# Fitting a nanobody to a DNA methyltransferase

A tryptophan on a helix was the landmark of this site on the 6-O-methylguanine DNA methyltransferase of Prosthecochloris sp. GSB1. All structures and changes in binding described here were computed, not measured.

Target: MSPPPGTFHEKVYDLVRIIPRGKVSTYGIIAERLSLRSAARMVGWALNRADLSSVPAHRVVNRNGELTGKMHFSGKETMRNMLEAEGIAFRPDGTVDLDRHLFLFD

Starting nanobody: QVKLEESGGGLVQAGGSLRLSCAASGRTFSIYYMGWFRQTPGKERELVAAIDPGGSGTHYADSVKGRFTISRDNAKSTVYLQMNSLKPEDTAVYYCAAWDFYEMEEYWGPGTQVTVSS

In silico complex, binder last:
């Protein structure tokens, strides 16, 4: 039997739930907060399995502010629309304005 | 706690093949996610391939998909990277990594140089 699944996933989801409305964080920041600074890709995999009704996965972007997780949402504009409804500003190239919206746990 | 050591790097002609090995010391190899990263000077280290503890779940960077194969032998505490159809762009230091998602620890090997000549 495999080890208990979801300890890493649960820790990722708990951190993502802390991100306030109108802010975003990054896969790398979340990974580093968990002391696994090279595990940003695994954070992304955990979020691809998230229950979107309870985990605000749309608030997690890559280090450049790109919406690389958008394929996990219904419709290719859904993630952006959710962020815009929260007041997130986007740069002309379609990335989140991280200077204004980046959340750094503590 | 685990110690990782890569082997199998070297110089190879474009179009050639190499097989990297990463031997782990320690008793808990079978619970680790394993991966290969690579780094060229002046660039950030990038994930090349990863494999779950059971060996059936794998991931590849788009730049290596179809050319590289990650595998593991839990009885020998070893992870492998088979690199086929090598390109000059694959030239880098290749690092073995292990993730312990129970203790929230990551481990790294010292790296092995792969050089692909045109």

Numbering is sequential along each chain, with no antibody scheme. The tryptophan, target Trp45, lay against the nanobody's His59. Nearby, CDR3 covered target Phe8, Leu36, Ser38 and Met42, while framework Glu44 formed a salt bridge with target Arg63. This nanobody was the first working design.

## 1. Methionine at 106

Methionine in place of Glu106, in CDR3, was predicted to be severely damaging. The glutamate had rested on target Leu36 and hydrogen-bonded to both the backbone and side chain of Ser38. The mutant could not be placed reliably, plausibly because methionine is a poor partner for such bonds.

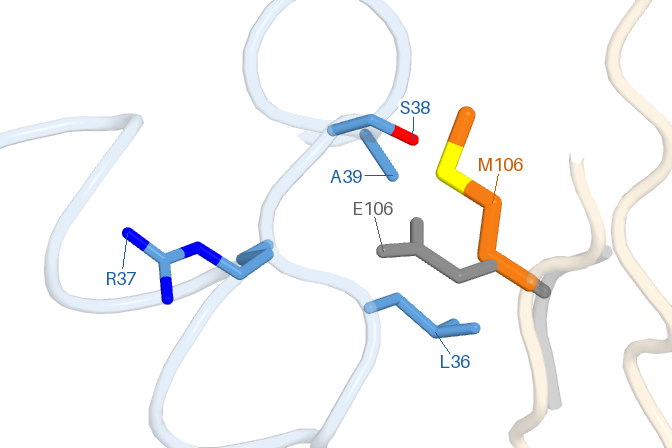
Methionine (orange) in place of Glu106 (gray), overlaid on the earlier pose beside target Leu36 and Ser38 (blue). The close-ups each come from a single predicted structure, whose polar contacts are dashed; the text goes by what most predictions agree on, which may be fewer bonds.

## 2. Glutamate at 102

With glutamate in place of Tyr102, also in CDR3, computed binding went down. The tyrosine had leaned on target Pro4. No dependable pose emerged, but a carboxylate probably suits a proline ring less well than an aromatic face does.

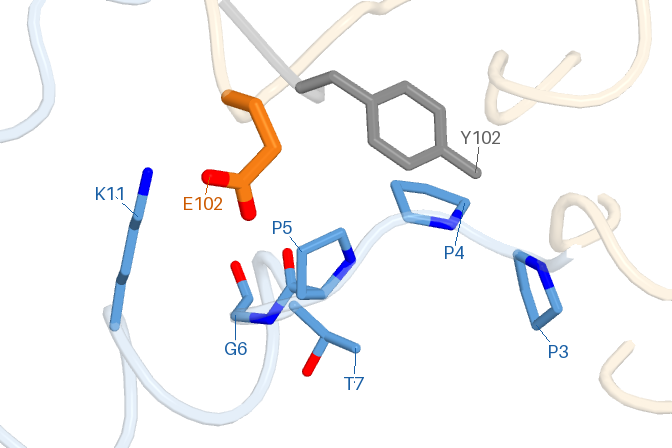
Glutamate in place of Tyr102, near target Pro4, Pro5 and Lys11.

## 3. Aspartate at 102

Aspartate in place of Tyr102 was predicted to be damaging too, and left the pose uncertain. Shorter than glutamate and equally charged, it presumably offered target Pro4 no substitute for the ring.

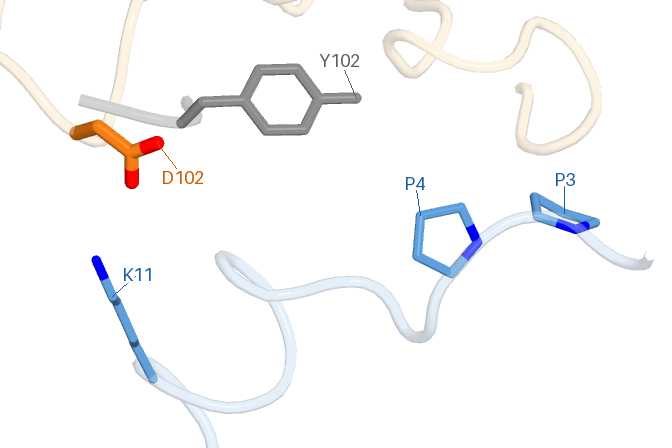
Aspartate in place of Tyr102, near target Pro3, Pro4 and Lys11.

## 4. Tyrosine at 106

Tyrosine in place of Glu106 sent computed binding sharply down, with no reliable pose. Tyrosine can hydrogen-bond, but its bulky ring probably could not present the hydroxyl where the carboxylate had met target Ser38.

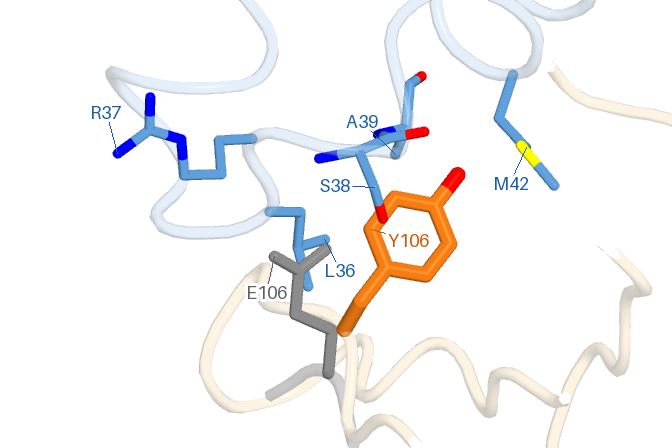
Tyrosine in place of Glu106, overlaid on the earlier pose beside target Leu36 and Ser38.

## 5. Leucine at 101

Leucine in place of Phe101, in CDR3, was predicted to be highly advantageous. The phenylalanine had touched target Phe8, Leu36 and Met42, and leucine kept Phe8 and Met42. Elsewhere, binder Ala50 gained contact with target Trp45, and binder Trp99 with target Ala39. The smaller side chain may have let the surrounding surface settle closer. This mutant became the working design.

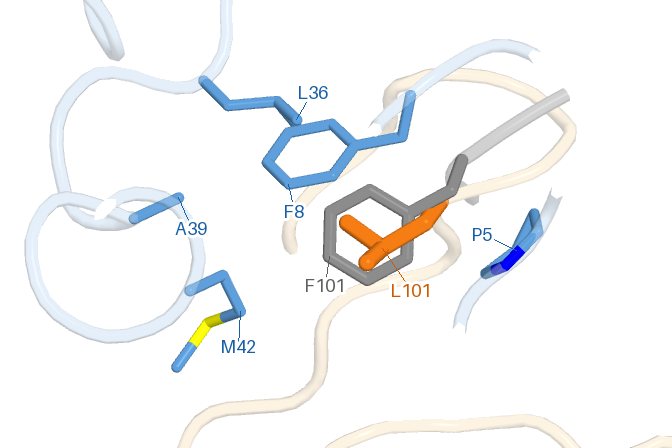
Leucine in place of Phe101, among target Phe8, Leu36 and Met42.

## 6. Phenylalanine at 33

Phenylalanine in place of Tyr33, in CDR1, brought a large drop in computed binding. The tyrosine had lain against target Met42 and Trp45, and the mutant had no settled pose. Only a hydroxyl was removed, so those packing contacts did not explain the loss.

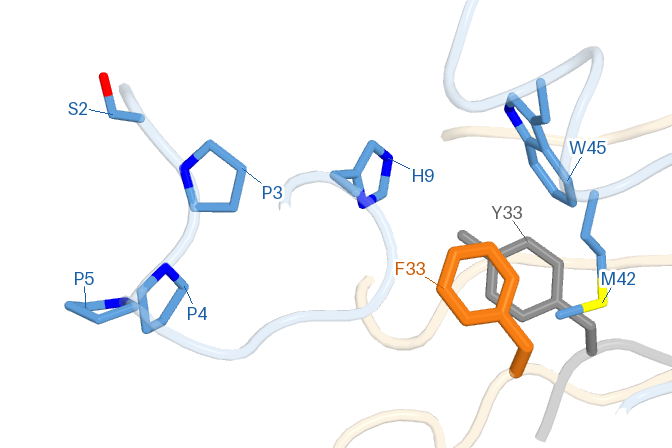
Phenylalanine in place of Tyr33, near target Met42 and Trp45.

## 7. Histidine at 106

Histidine in place of Glu106 was predicted to be very damaging. In the working design, glutamate still touched target Leu36 and Ser38 and bonded to the latter's backbone. A third replacement without a trustworthy pose suggested a specific need for the carboxylate.

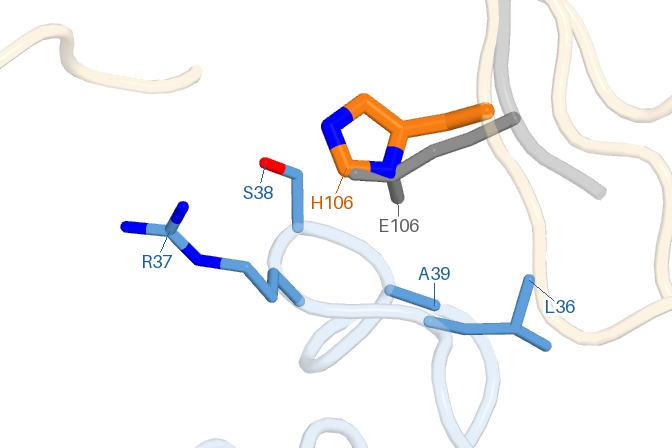
Histidine in place of Glu106, overlaid on the earlier pose beside target Leu36 and Ser38.

## 8. Serine at 57

With serine in place of Gly57, in CDR2, computed binding fell steeply. Glycine had only grazed target Trp45, whereas serine packed against it and hydrogen-bonded to target Arg49. However, binder Leu101 lost target Met42, so the local gains may have come at the expense of CDR3's fit.

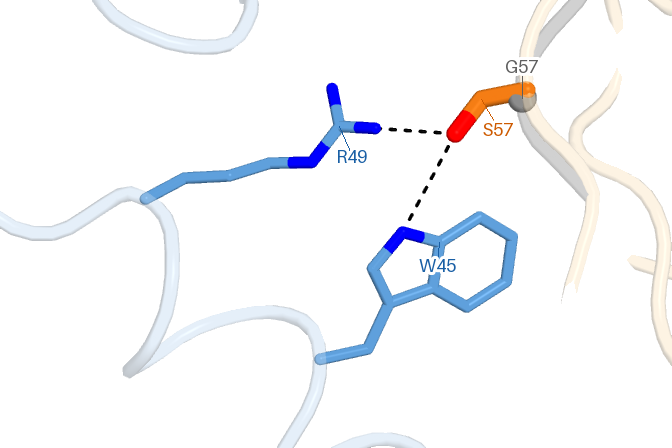
Serine in place of Gly57, near target Trp45 and Arg49, with the old binder overlaid on the new pose.

## 9. Tryptophan at 50

Tryptophan in place of Ala50, in CDR2, was predicted to do heavy damage. Alanine's methyl group had already reached target Trp45, probably leaving no room for an indole. The mutant found no convincing pose.

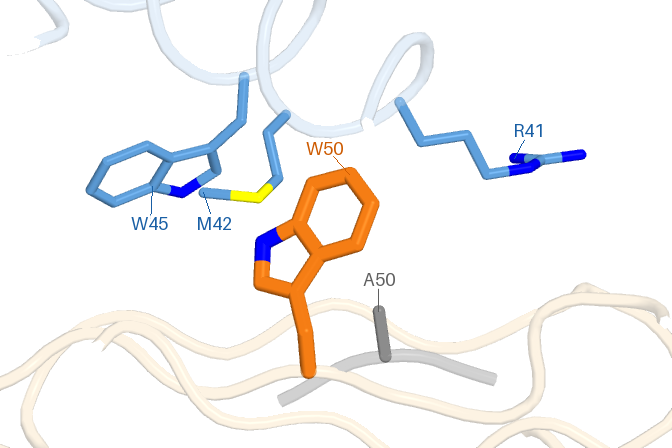
Tryptophan in place of Ala50, near target Arg41, Met42 and Trp45.

## 10. Leucine at 53

Leucine in place of Pro53, in CDR2, lowered computed binding greatly. Neither residue touched the target consistently, and binder Asp52 even gained contact with target Trp45. The contacts left the loss unexplained, though proline may have helped shape the loop.

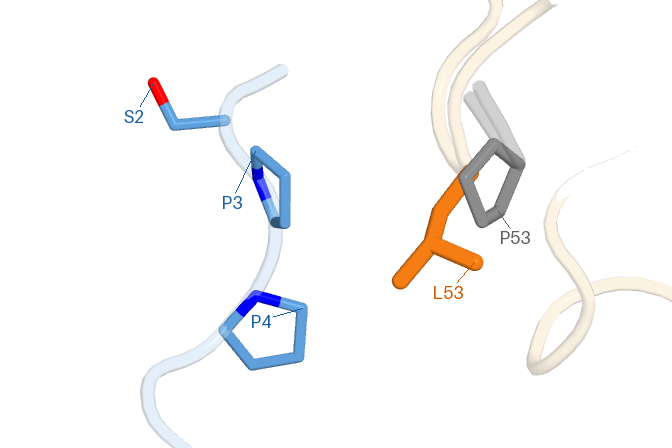
Leucine in place of Pro53, near target Ser2, Pro3 and Pro4.

## 11. Valine at 102

Valine in place of Tyr102 was predicted to be strongly damaging, and the pose became uncertain. The tyrosine had no persistent target contact in this working design, so no lost interaction accounted for the result. Perhaps it supported the conformation of CDR3.

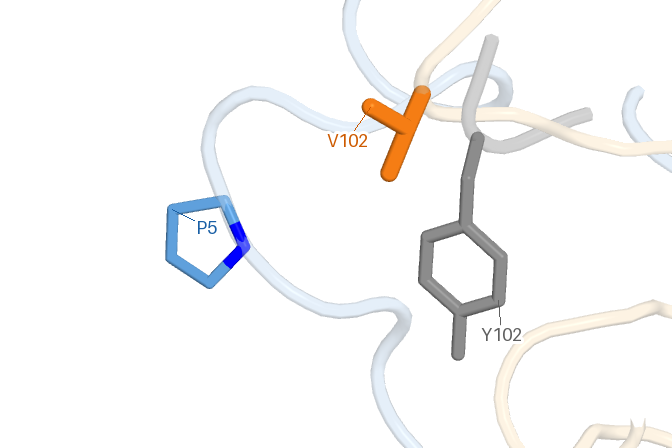
Valine in place of Tyr102, near target Pro5.

## 12. Tryptophan at 101

With tryptophan in place of Leu101, computed binding went far down. Leucine had fitted against target Phe8 and Met42, whereas the mutant could not be placed with confidence. The indole was probably too large.

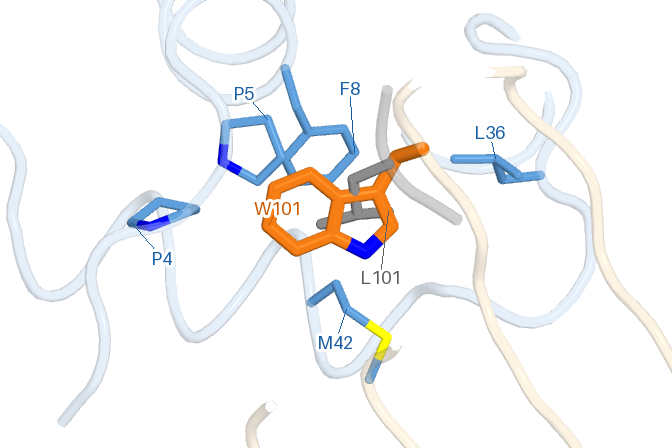
Tryptophan in place of Leu101, overlaid on the earlier pose beside target Phe8 and Met42.

## 13. Leucine at 99

Leucine in place of Trp99, in CDR3, was predicted to be severely damaging. The indole had spanned target Ser38, Ala39 and Met42. Leucine gave no dependable pose and likely could not cover so broad a surface.

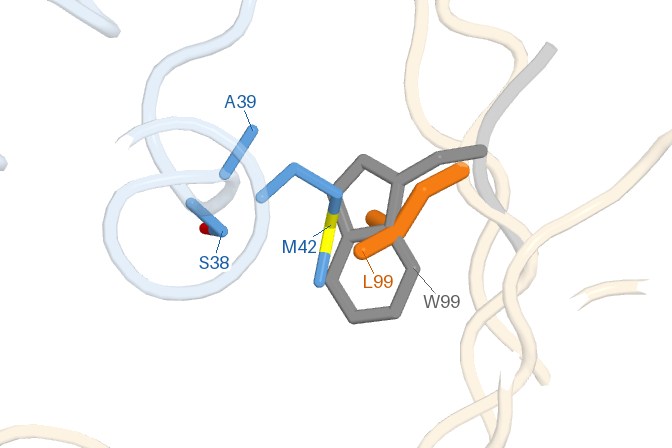
Leucine in place of Trp99, overlaid on the earlier pose beside target Ser38, Ala39 and Met42.

## 14. Glycine at 104

Glycine in place of Met104, in CDR3, cut computed binding sharply. Methionine had lain across target Phe8 and Leu36. The mutant's pose was unresolved, but glycine would be expected to uncover that hydrophobic patch and loosen the loop.

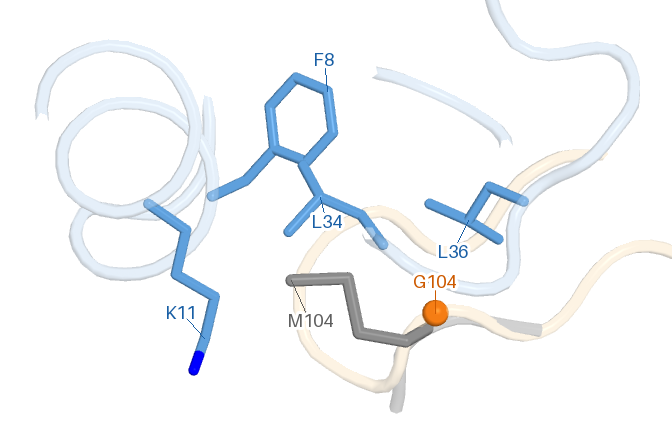
Glycine in place of Met104, overlaid on the earlier pose beside target Phe8 and Leu36.

## 15. Valine at 104

Valine in place of Met104 was also predicted to be very damaging, again without a reliable pose. Hydrophobicity alone seemed insufficient: reaching target Phe8 and Leu36 may take methionine's length and flexibility.

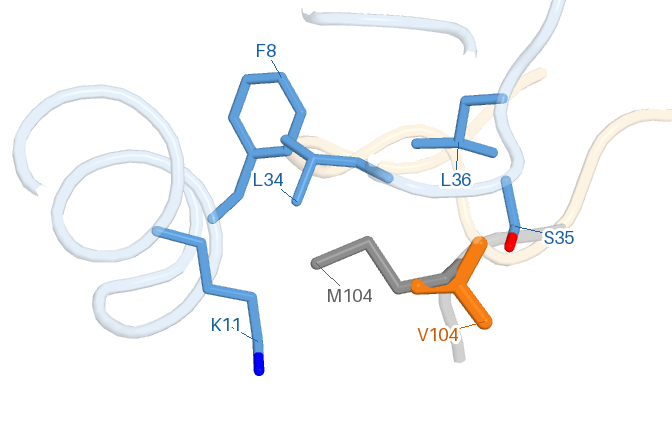
Valine in place of Met104, overlaid on the earlier pose beside target Phe8, Leu34 and Leu36.

## 16. Phenylalanine at 57

With phenylalanine in place of Gly57, computed binding went up. The ring rested against target Trp45, which glycine had merely brushed, and binder Asp52 gained a hydrogen bond to target Ser2. Serine had also reached Trp45, so the benefit may have come from aromatic packing that spared the contacts of Leu101, or from the new bond. This mutant, retaining Leu101, became the working design.

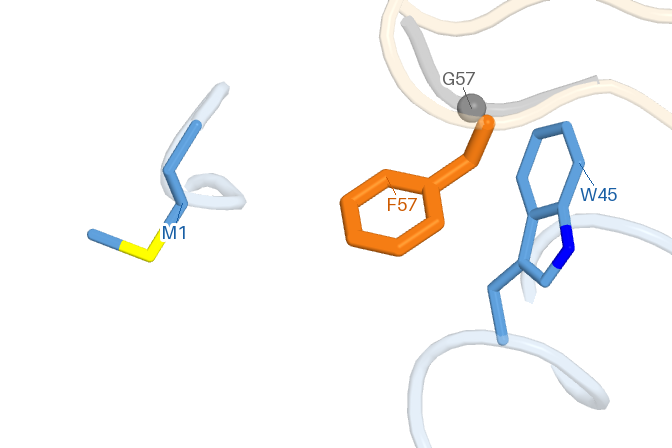
Phenylalanine in place of Gly57, near target Met1 and Trp45.

## 17. Leucine at 53, with Phe57

Leucine in place of Pro53, now in the new working design, was again predicted to be highly damaging. Here proline touched target Ser2. Leucine lost that contact, and binder Asp52 lost its bond to Ser2, consistent with proline holding the loop in position.

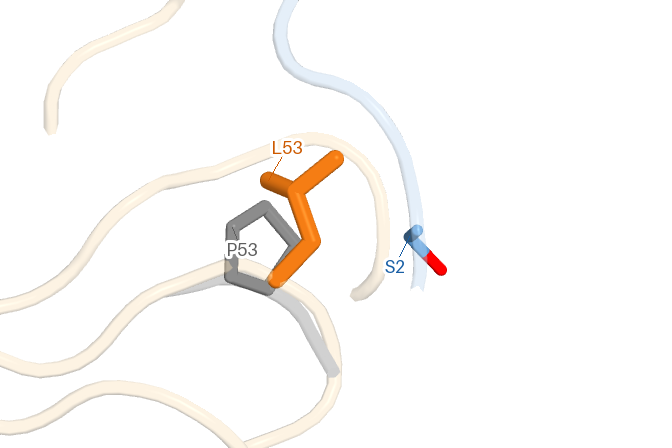
Leucine in place of Pro53, near target Ser2.

## 18. Tryptophan at 101, with Phe57

Tryptophan in place of Leu101 once more drove computed binding steeply down. Leucine now nestled among target Pro5, Phe8 and Met42. The mutant lacked a credible pose, and crowding remained the likely cause.

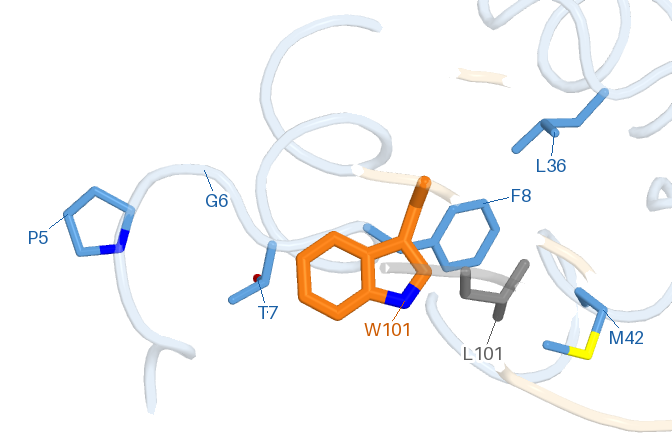
Tryptophan in place of Leu101, among target Pro5, Phe8 and Met42.

## 19. Isoleucine at 101

Isoleucine in place of Leu101 was predicted to be strongly damaging. It kept target Phe8 but lost Pro5 and Met42. Binder Glu106 gained a hydrogen bond to target Ser38, while binder Asp52 lost its bond to target Ser2. Since the two side chains are isomers, the position of the branch probably mattered.

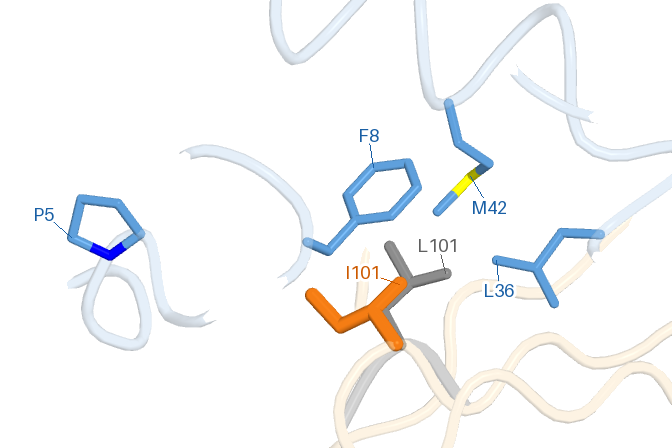
Isoleucine in place of Leu101, among target Pro5, Phe8 and Met42.

## What this target wants from a binder

The best design carried leucine in place of Phe101 and phenylalanine in place of Gly57. Its computed binding was far above that of the starting nanobody, and its interface was modelled with confidence.

Final nanobody: QVKLEESGGGLVQAGGSLRLSCAASGRTFSIYYMGWFRQTPGKERELVAAIDPGGSFTHYADSVKGRFTISRDNAKSTVYLQMNSLKPEDTAVYYCAAWDLYEMEEYWGPGTQVTVSS

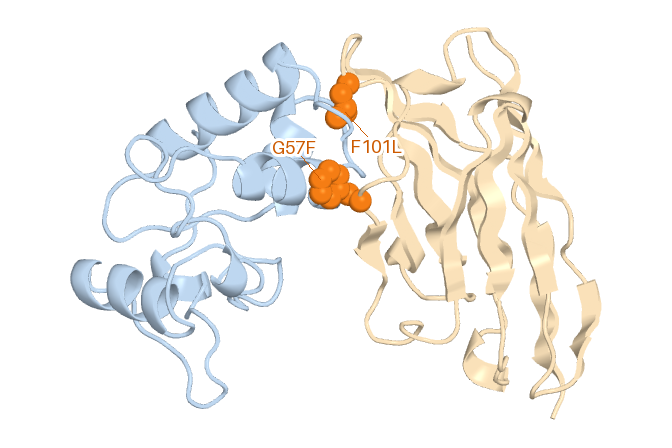
The final complex, with the target pale blue, the binder pale orange, and binder Phe57 and Leu101 as orange spheres.

The predictions favored closely fitted hydrophobic side chains in CDR3: leucine at 101 against target Pro5, Phe8 and Met42, a long methionine at 104 across Phe8, Leu34 and Leu36, and a broad tryptophan at 99 over Ser38, Ala39 and Met42. Beside them, they favored glutamate at 106, bonded to the backbone of target Ser38.

Around target Trp45, the preferred binder had aromatic Tyr33 and Phe57 and a small Ala50. Near the target's N terminus, it kept Pro53 against Ser2 and Tyr102 against Pro5. Binder Glu44, Leu47, Asp52, Gly54, His59 and Trp108 also made contacts but were never varied.

The predictions argued against extra bulk at 50 or 101, isoleucine at 101, smaller side chains at 99 or 104, serine at 57, and every tested replacement of Tyr33, Pro53, Tyr102 or Glu106.